# Side-chain edits in a minibinder against a Rhizorhabdus DUF4440 protein

A β-sheet surface poses a packing problem: a helical binder must fit a mixture of large and small side chains without stranding polar groups away from water. The site on this DUF4440 domain-containing protein from Rhizorhabdus consists of such strands and their flanking loops. The binder has 63 residues and approaches with two helices.

Target sequence: MDEQSLIAAEHRRRRLSVEGDAAGLEAMMADGFYYAHLNGLTDDRESYLARIRAGEVHYTTMTAHDLDAHLIGSAGWIRGVSRVGYRRPDTGEEGLAETLFLSVWAHEDGGWRIAAYASTQLPAQG

Starting binder: RRWRRRRRRRRRDGGATDADIIAVAEAALAHLEQQEERFGGEDAEVYSFFINFLKYFLDNFRR

Here is the predicted structure of the unmutated complex.
């Protein structure tokens, strides 16, 4: 496994999220998956998948750019910029946002599984 | 005969996978701390968010 396979896994996770493919996402998530938001709000594997299954938000795009991938042993981390477009079916709200992100991955059973994800607002710098 | 042959000794007892994840998280933490010093100001708040995230993540692995 190499950096390109790790980067490909990040892109695949994002594609599956846009497709709403909860089964595909579950297959590439570590048992102890941890997702952190600002102010300490968190998701675990089950709450993240439940949100996808419930369709509480529909992702219209979820691309990444300016990626920097780092491998150590059978694990790796990626940082970069995430571009997320979404629609909330209940309210009709739509948005497109860019965030900084960091993800942590483990290579298990012949594939990459995401172990942690965090994102926050891009710095407001000019 | 049984299908449930071997589920024992998942690598939870400090197998290489756990050590690799810890090393990666520590390397990410060091990288973010370097970036925080480089950019400062409002950017420091963004890097502090990820730094705190990684510290919390590592605490779960160090138990």

All structures and binding outcomes here come from prediction rather than measurement. Each candidate applies several edits to the binder that is currently the running best, and is compared with it. Edits are discarded unless stated otherwise.

## Candidate 1

Under valine 24 to glutamate, glutamate 42 to aspartate, phenylalanine 53 to tyrosine and tyrosine 56 to alanine, the interface is predicted to weaken. No reliable pose emerges. Glu24 plausibly brings an unpaired charge against the target's Ile72, Ala75, Gly76 and Trp77, where valine sat. On helix 2, Ala56 lacks the ring that met the target's Tyr34.

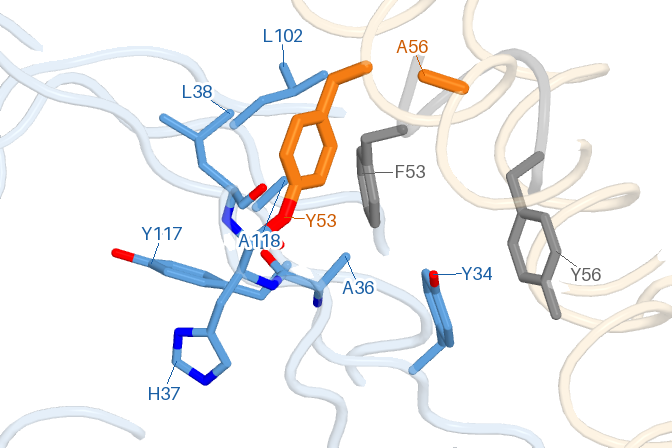
Phenylalanine 53 to tyrosine and tyrosine 56 to alanine near the target's Tyr34 and Ala36, with old side chains gray, new ones orange and target residues blue. Throughout, dashed lines are the polar contacts of just the one model drawn; some don't hold up in repeat predictions, and the text doesn't count them.

## Candidate 2

For arginine 2 to proline, valine 24 to alanine and alanine 27 to glutamine, predicted binding improves. Ala24 keeps only the target's Ala75 and Gly76 as partners, while Gln27 turns a marginal contact into a hydrogen bond with the target's Trp77. A smaller residue 24 may let helix 1 settle close to the strand. Position 2 stays off the interface. All three edits are carried forward.

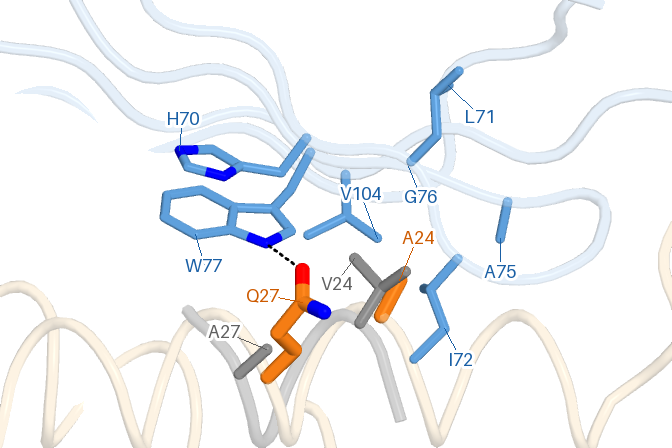
Valine 24 to alanine and alanine 27 to glutamine beside the target's Ile72, Gly76 and Trp77.

## Candidate 3

With alanine 28 to glycine, aspartate 43 to phenylalanine and phenylalanine 49 to tyrosine, the modelled binder is much looser than the running best. Its placement is uncertain. Glycine removes the methyl group resting on the target's Trp77 and tends to destabilize helices. Tyr49 adds a hydroxyl to a ring that lay against the target's Leu38 and Ala118 to Thr120. Either could contribute.

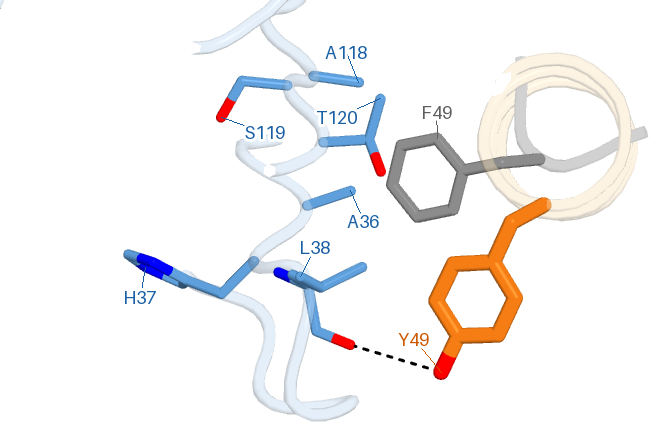
Phenylalanine 49 to tyrosine near the target's Leu38, Ser119 and Thr120.

## Candidate 4

Glycine 14 to threonine, alanine 16 to asparagine, alanine 28 to tryptophan and leucine 54 to isoleucine receive a strongly detrimental computed verdict. No dependable complex forms in the model. Trp28 may be too bulky for the space alanine filled against the target's Trp77. The loop edits could also disturb the backbone hydrogen bond from binder Ala16 to the target's His107.

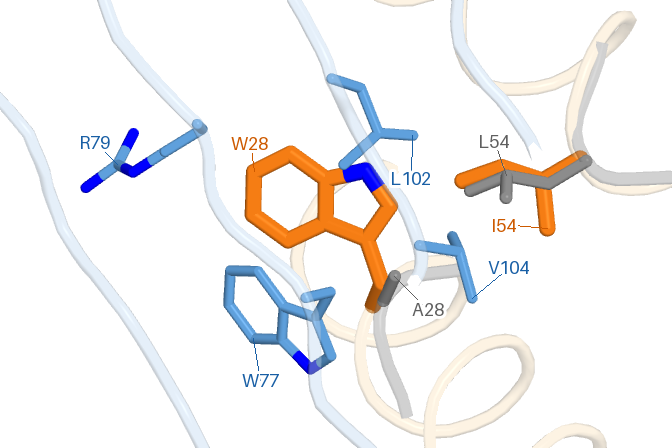
Alanine 28 to tryptophan and leucine 54 to isoleucine near the target's Trp77 and Leu102.

## Candidate 5

Under alanine 16 to methionine, aspartate 43 to asparagine and phenylalanine 53 to tyrosine, the predicted interface becomes far weaker. Without a trustworthy pose, only the old contacts offer clues. Binder Ala16 nestled against the target's Ser74 and Ala106, Asp43 against Pro123, and Phe53 against Tyr34, Ala36 and Ala116 to Ala118. The cause cannot be narrowed further.

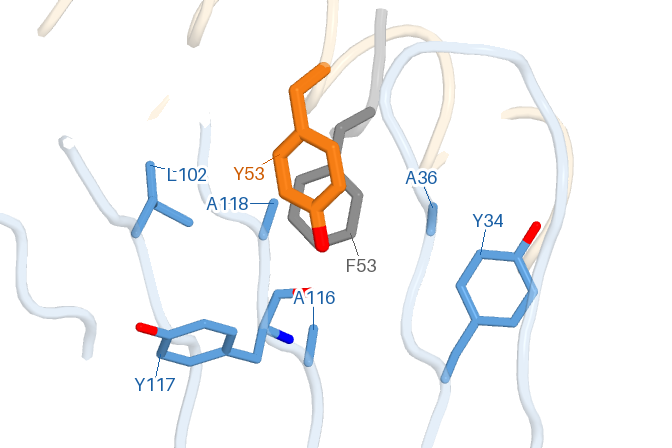
Phenylalanine 53 to tyrosine among the target's Tyr34, Ala36 and Ala118.

## Candidate 6

For isoleucine 21 to phenylalanine, glutamate 42 to aspartate and phenylalanine 53 to methionine, predicted binding deteriorates sharply. The binder finds no settled position. Phe21 may crowd the target's Ala106, and flexible Met53 may cover the alanine-rich patch around the target's Ala116 less well than a flat ring.

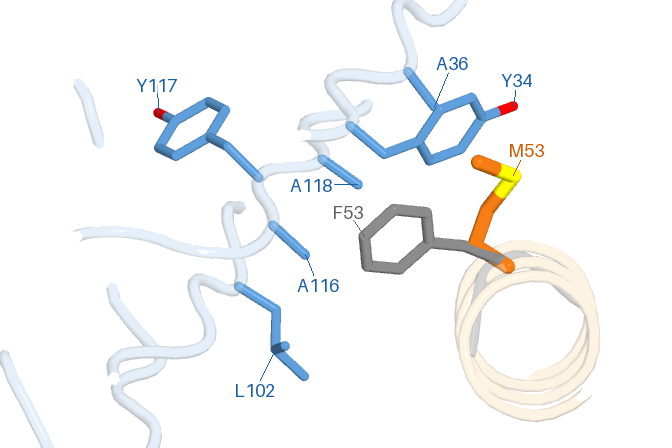
Phenylalanine 53 to methionine, overlaid on the earlier design's pose, near the target's Tyr34, Ala116 and Ala118.

## Candidate 7

With aspartate 13 to serine and phenylalanine 53 to tyrosine, the binder is predicted to be looser than the running best. Ser13 removes a like-charge approach to the target's Asp109. Tyr53 keeps its packing and hydrogen-bonds to the backbone of the target's Tyr34 and Tyr117, but binder Phe49 loses the target's Ala118. The new bonds may not repay the cost of taking a hydroxyl out of water and disturbing a neighboring ring.

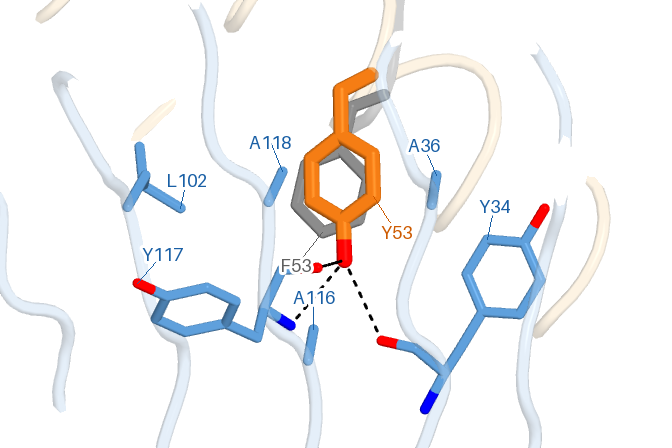
Phenylalanine 53 to tyrosine beside the target's Tyr34, Tyr117 and Ala118.

## Candidate 8

Phenylalanine 49 to methionine and phenylalanine 50 to asparagine are judged detrimental to predicted binding. The two rings together covered the target's Leu38, Leu100 to Leu102 and Ala118 to Thr120, whereas their replacements reach only Thr120. Helix 1 gains contacts with the target's Trp77, Arg79 and Leu102, apparently too little to replace the lost nonpolar surface.

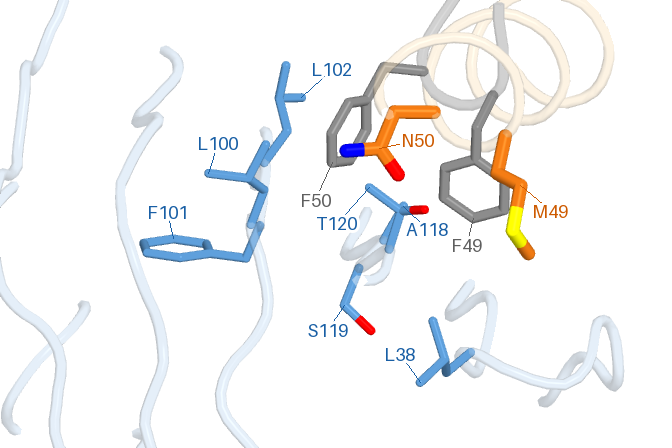
Phenylalanine 49 to methionine and phenylalanine 50 to asparagine near the target's Leu100, Leu102 and Thr120.

## Candidate 9

Under arginine 6 to leucine and valine 46 to leucine, the modelled interface becomes weaker. Position 6 has no lasting target contact either way. Val46 touched the target's Leu100, Thr120 and Pro123; Leu46 retains only Leu100, and binder Phe49 again loses the target's Ala118. The longer side chain may prop helix 2 away from the sheet.

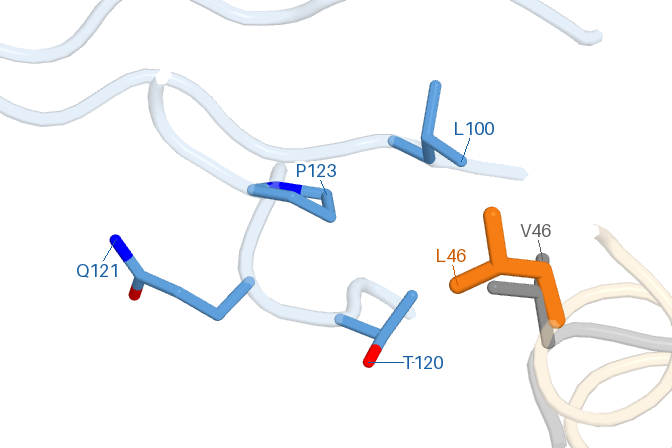
Valine 46 to leucine near the target's Leu100, Thr120 and Pro123.

## Candidate 10

For alanine 16 to histidine, glutamine 27 to glutamate and phenylalanine 50 to tyrosine, binding is expected to deteriorate. Glu27 preserves the hydrogen bond to the target's Trp77. Tyr50 bonds to the backbone of the target's Phe101 but gives up Leu100 and Ala118 to Thr120. The pose shifts, and binder residues 16 and 20 lose their hydrogen bonds to the target's His107 and Ser74. New contacts elsewhere, including binder Thr17 with the target's Glu108, seem insufficient compensation.

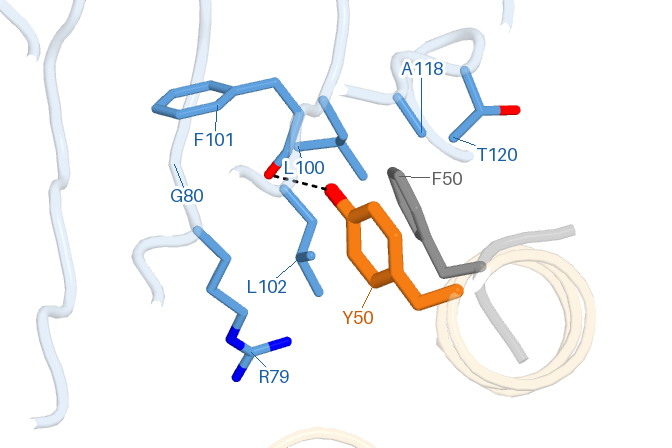
Phenylalanine 50 to tyrosine near the target's Leu100, Phe101 and Leu102.

## Candidate 11

With alanine 23 to tyrosine, alanine 24 to leucine and phenylalanine 49 to glutamine, the predicted complex is far looser than the running best. No convincing pose remains. Two large side chains replace methyl groups facing the target's Ile72, Ala75 and Gly76, probably crowding helix 1, while Gln49 replaces a well-packed ring with a polar amide.

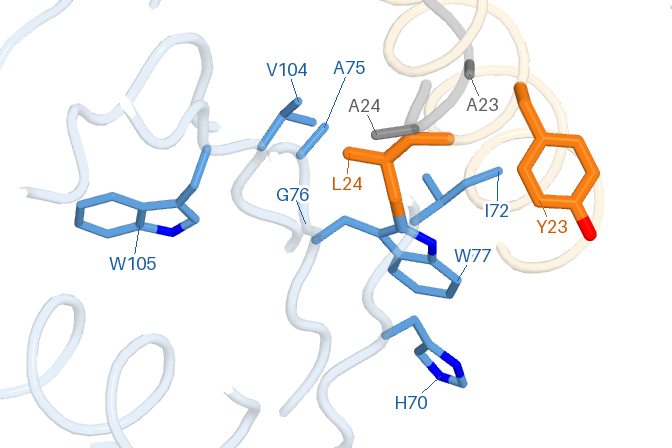
Alanine 23 to tyrosine and alanine 24 to leucine beside the target's Ile72, Ala75 and Gly76.

## Candidate 12

Isoleucine 21 to valine and aspartate 43 to methionine earn a beneficial computed verdict. Val21 only grazes the target's Ala106, which isoleucine contacted firmly, and binder Ala23 loses the target's Ile72. Met43, like aspartate, rests on the target's Pro123. A flexible nonpolar chain may suit that proline better than a carboxylate, but the contacts do not clearly explain the gain. Both edits are carried forward.

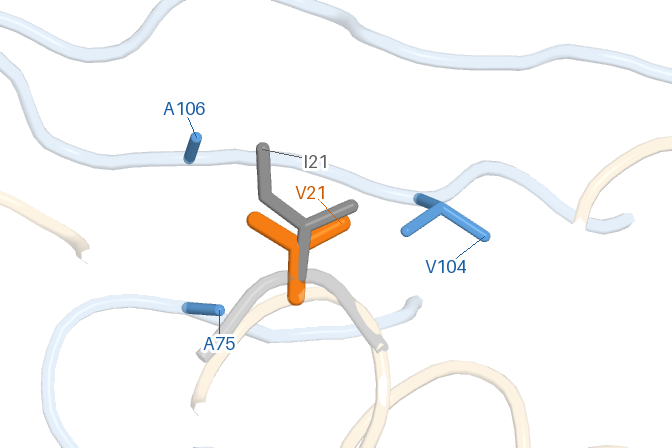
Isoleucine 21 to valine near the target's Ala75, Val104 and Ala106.

## Candidate 13

Under alanine 16 to isoleucine and phenylalanine 53 to tyrosine, the interface is predicted to become much weaker. Ile16 loses the target's Ser74, Ala106 and His107, including the backbone hydrogen bond. Tyr53 again bonds to the backbone of the target's Tyr34 and Tyr117, and binder Phe49 again leaves the target's Ala118. Binder His31 also loses a hydrogen bond to the target's Arg79, so the disturbance reaches both helices.

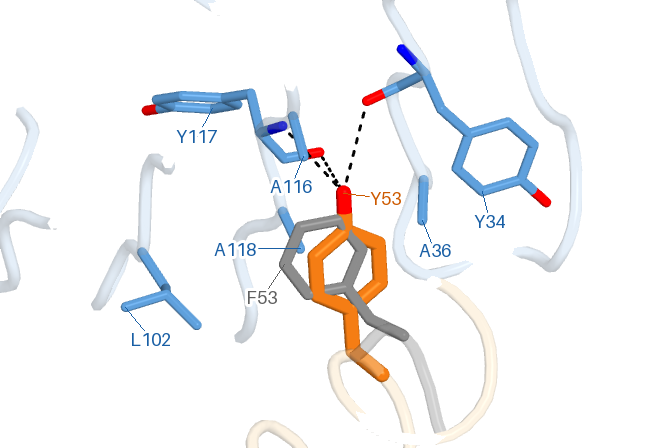
Phenylalanine 53 to tyrosine near the target's Tyr34, Ala116 and Tyr117.

## Candidate 14

For glycine 15 to histidine and phenylalanine 49 to isoleucine, modelled binding deteriorates greatly. His15 loses glycine's faint contact with the target's Ser74 and His107. Ile49 touches the target's Thr120 but no longer Ala118 or Ser119, suggesting that position 49 needs a ring's reach as well as nonpolar character.

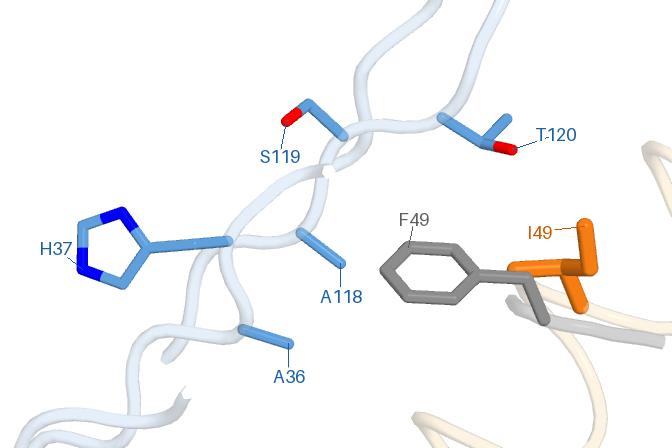
Phenylalanine 49 to isoleucine beside the target's Ala118, Ser119 and Thr120.

## Candidate 15

With arginine 4 to lysine and histidine 31 to phenylalanine, the binder is predicted to be tighter than the running best. Position 4 makes no persistent contact, so position 31 is the likelier source. Phe31 gives up histidine's hydrogen bond to the target's Arg79 and lies against both Arg79 and Trp77. A phenyl ring can stack with indole and interact favorably with a guanidinium group. Both edits are carried forward.

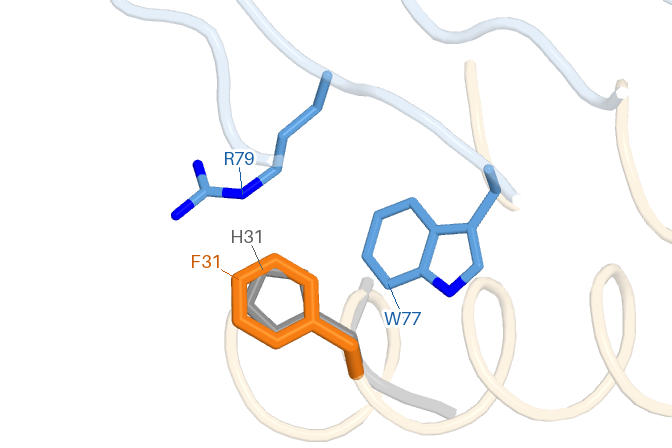
Histidine 31 to phenylalanine beside the target's Trp77 and Arg79.

## Candidate 16

Tryptophan 3 to isoleucine, leucine 32 to tyrosine, glutamate 37 to arginine and valine 46 to alanine are together computed to be beneficial. Tyr32 makes firm contact with the target's Leu102, which leucine only brushed, and binder Phe53 gains the same partner. Ala46 keeps the target's Pro123 but releases Leu100 and Thr120. Positions 3 and 37 remain off the interface. Closer packing around Leu102 may outweigh the losses, which include binder Phe50's contact with the target's Ser119. All four edits are carried forward.

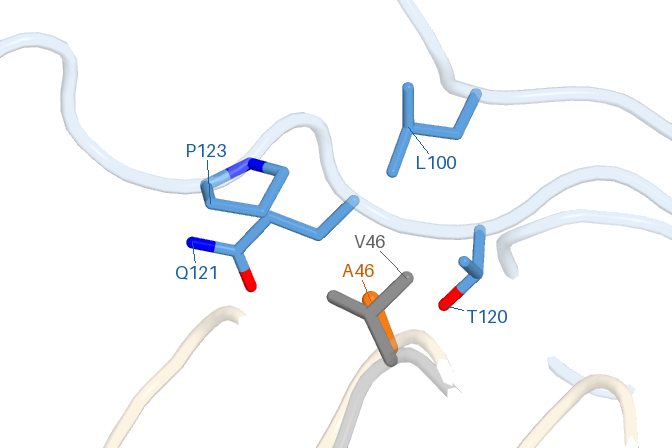
Valine 46 to alanine near the target's Leu100, Thr120 and Pro123.

## Candidate 17

Under arginine 10 to leucine, glycine 15 to arginine, alanine 16 to glutamate and phenylalanine 31 to tyrosine, the predicted interface is about as strong as before. Tyr31 keeps the ring against the target's Trp77 and Arg79 and adds a hydrogen bond to Arg79, without net benefit. The edited loop positions hardly engage the target in this running best, which may explain why position 16 now tolerates replacement. The edits are not retained.

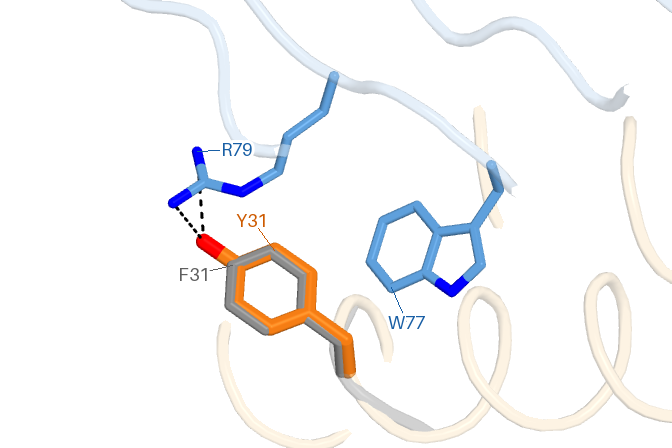
Phenylalanine 31 to tyrosine beside the target's Trp77 and Arg79.

## Candidate 18

For aspartate 13 to serine, phenylalanine 31 to glutamine, leucine 54 to phenylalanine and tyrosine 56 to leucine, expected binding falls steeply. Gln31 loses the target's Arg79, and Leu56 loses the target's Tyr34. Phe54 adds the target's Val104 to its Leu102 contact, but binder Phe49 leaves the target's Ala118. Removing aromatic contacts from both helices plausibly dominates.

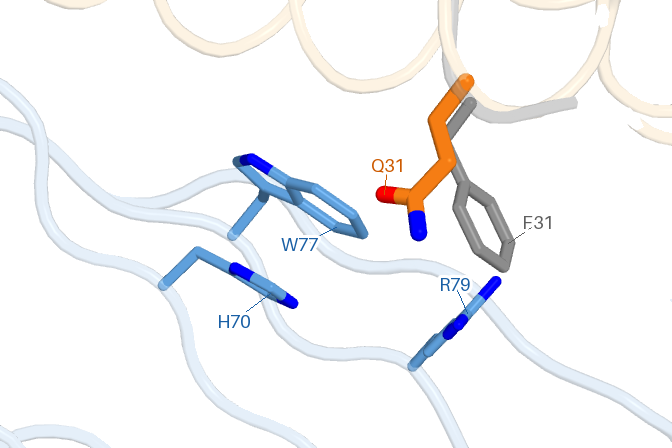
Phenylalanine 31 to glutamine near the target's His70, Trp77 and Arg79.

## Candidate 19

With alanine 23 to serine, phenylalanine 53 to tryptophan and leucine 54 to asparagine, the modelled binder is looser than the running best. Ser23 sits more firmly on the target's Ile72. Trp53 reaches the target's Val104 but abandons Tyr34, Ala36 and Tyr117, suggesting that indole cannot occupy the phenyl ring's place. Polar Asn54 scarcely meets the target's Leu102.

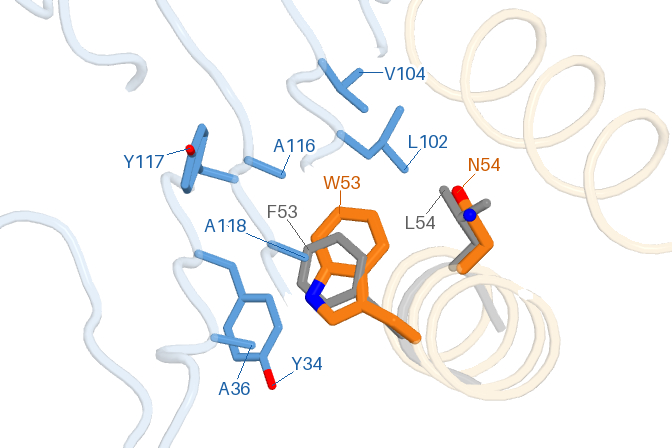
Phenylalanine 53 to tryptophan and leucine 54 to asparagine near the target's Tyr34, Leu102 and Val104.

## Final design

The overall best is candidate 16, which combines its own edits with those of candidates 2, 12 and 15. It is predicted to bind far better than the starting design, and its interface is modelled with confidence.

Final binder: RPIKRRRRRRRRDGGATDADVIAAAEQALAFYEQQERRFGGEMAEAYSFFINFLKYFLDNFRR

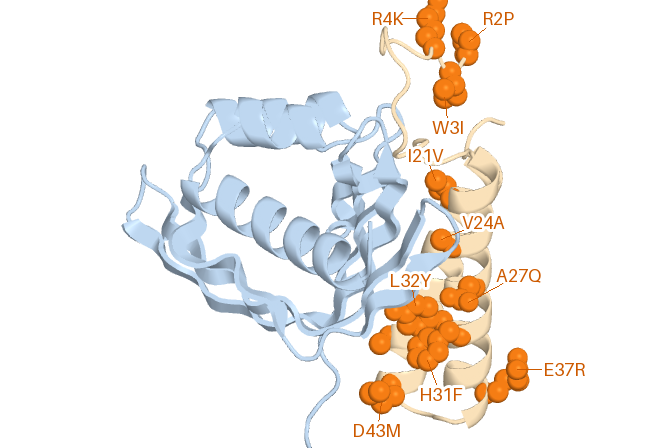
The final complex, with the target pale blue, the binder pale orange and side chains that differ from the start as orange spheres.

## What the predictions favor

On helix 2, the predictions favor phenylalanine at binder positions 49, 50 and 53, covering the target's Tyr34, Ala36, Leu100 to Leu102 and Ala116 to Thr120. Every candidate replacing one of these rings fares worse, even when tyrosine adds hydrogen bonds. Binder Leu54, Tyr56 and Phe57 extend this nonpolar face, while methionine at 43 and a small residue at 46 suit the target's Pro123.

On helix 1, they favor alanine at 24 and 28, facing the target's Gly76 and Trp77, and a modest aliphatic residue at 21 against Ala106. Binder Asp20 and Gln27 supply hydrogen bonds to the target's Ser74 backbone and Trp77. Position 31 suits phenylalanine or tyrosine against the target's Trp77 and Arg79, and position 32 suits tyrosine against Leu102.

Because no edit is tested alone, these preferences are inferences. The predictions argue against bulk at binder positions 21, 24, 28 and 46, charge at 24, glycine at 28, and any trade of the central phenylalanines' packing for extra hydrogen bonds.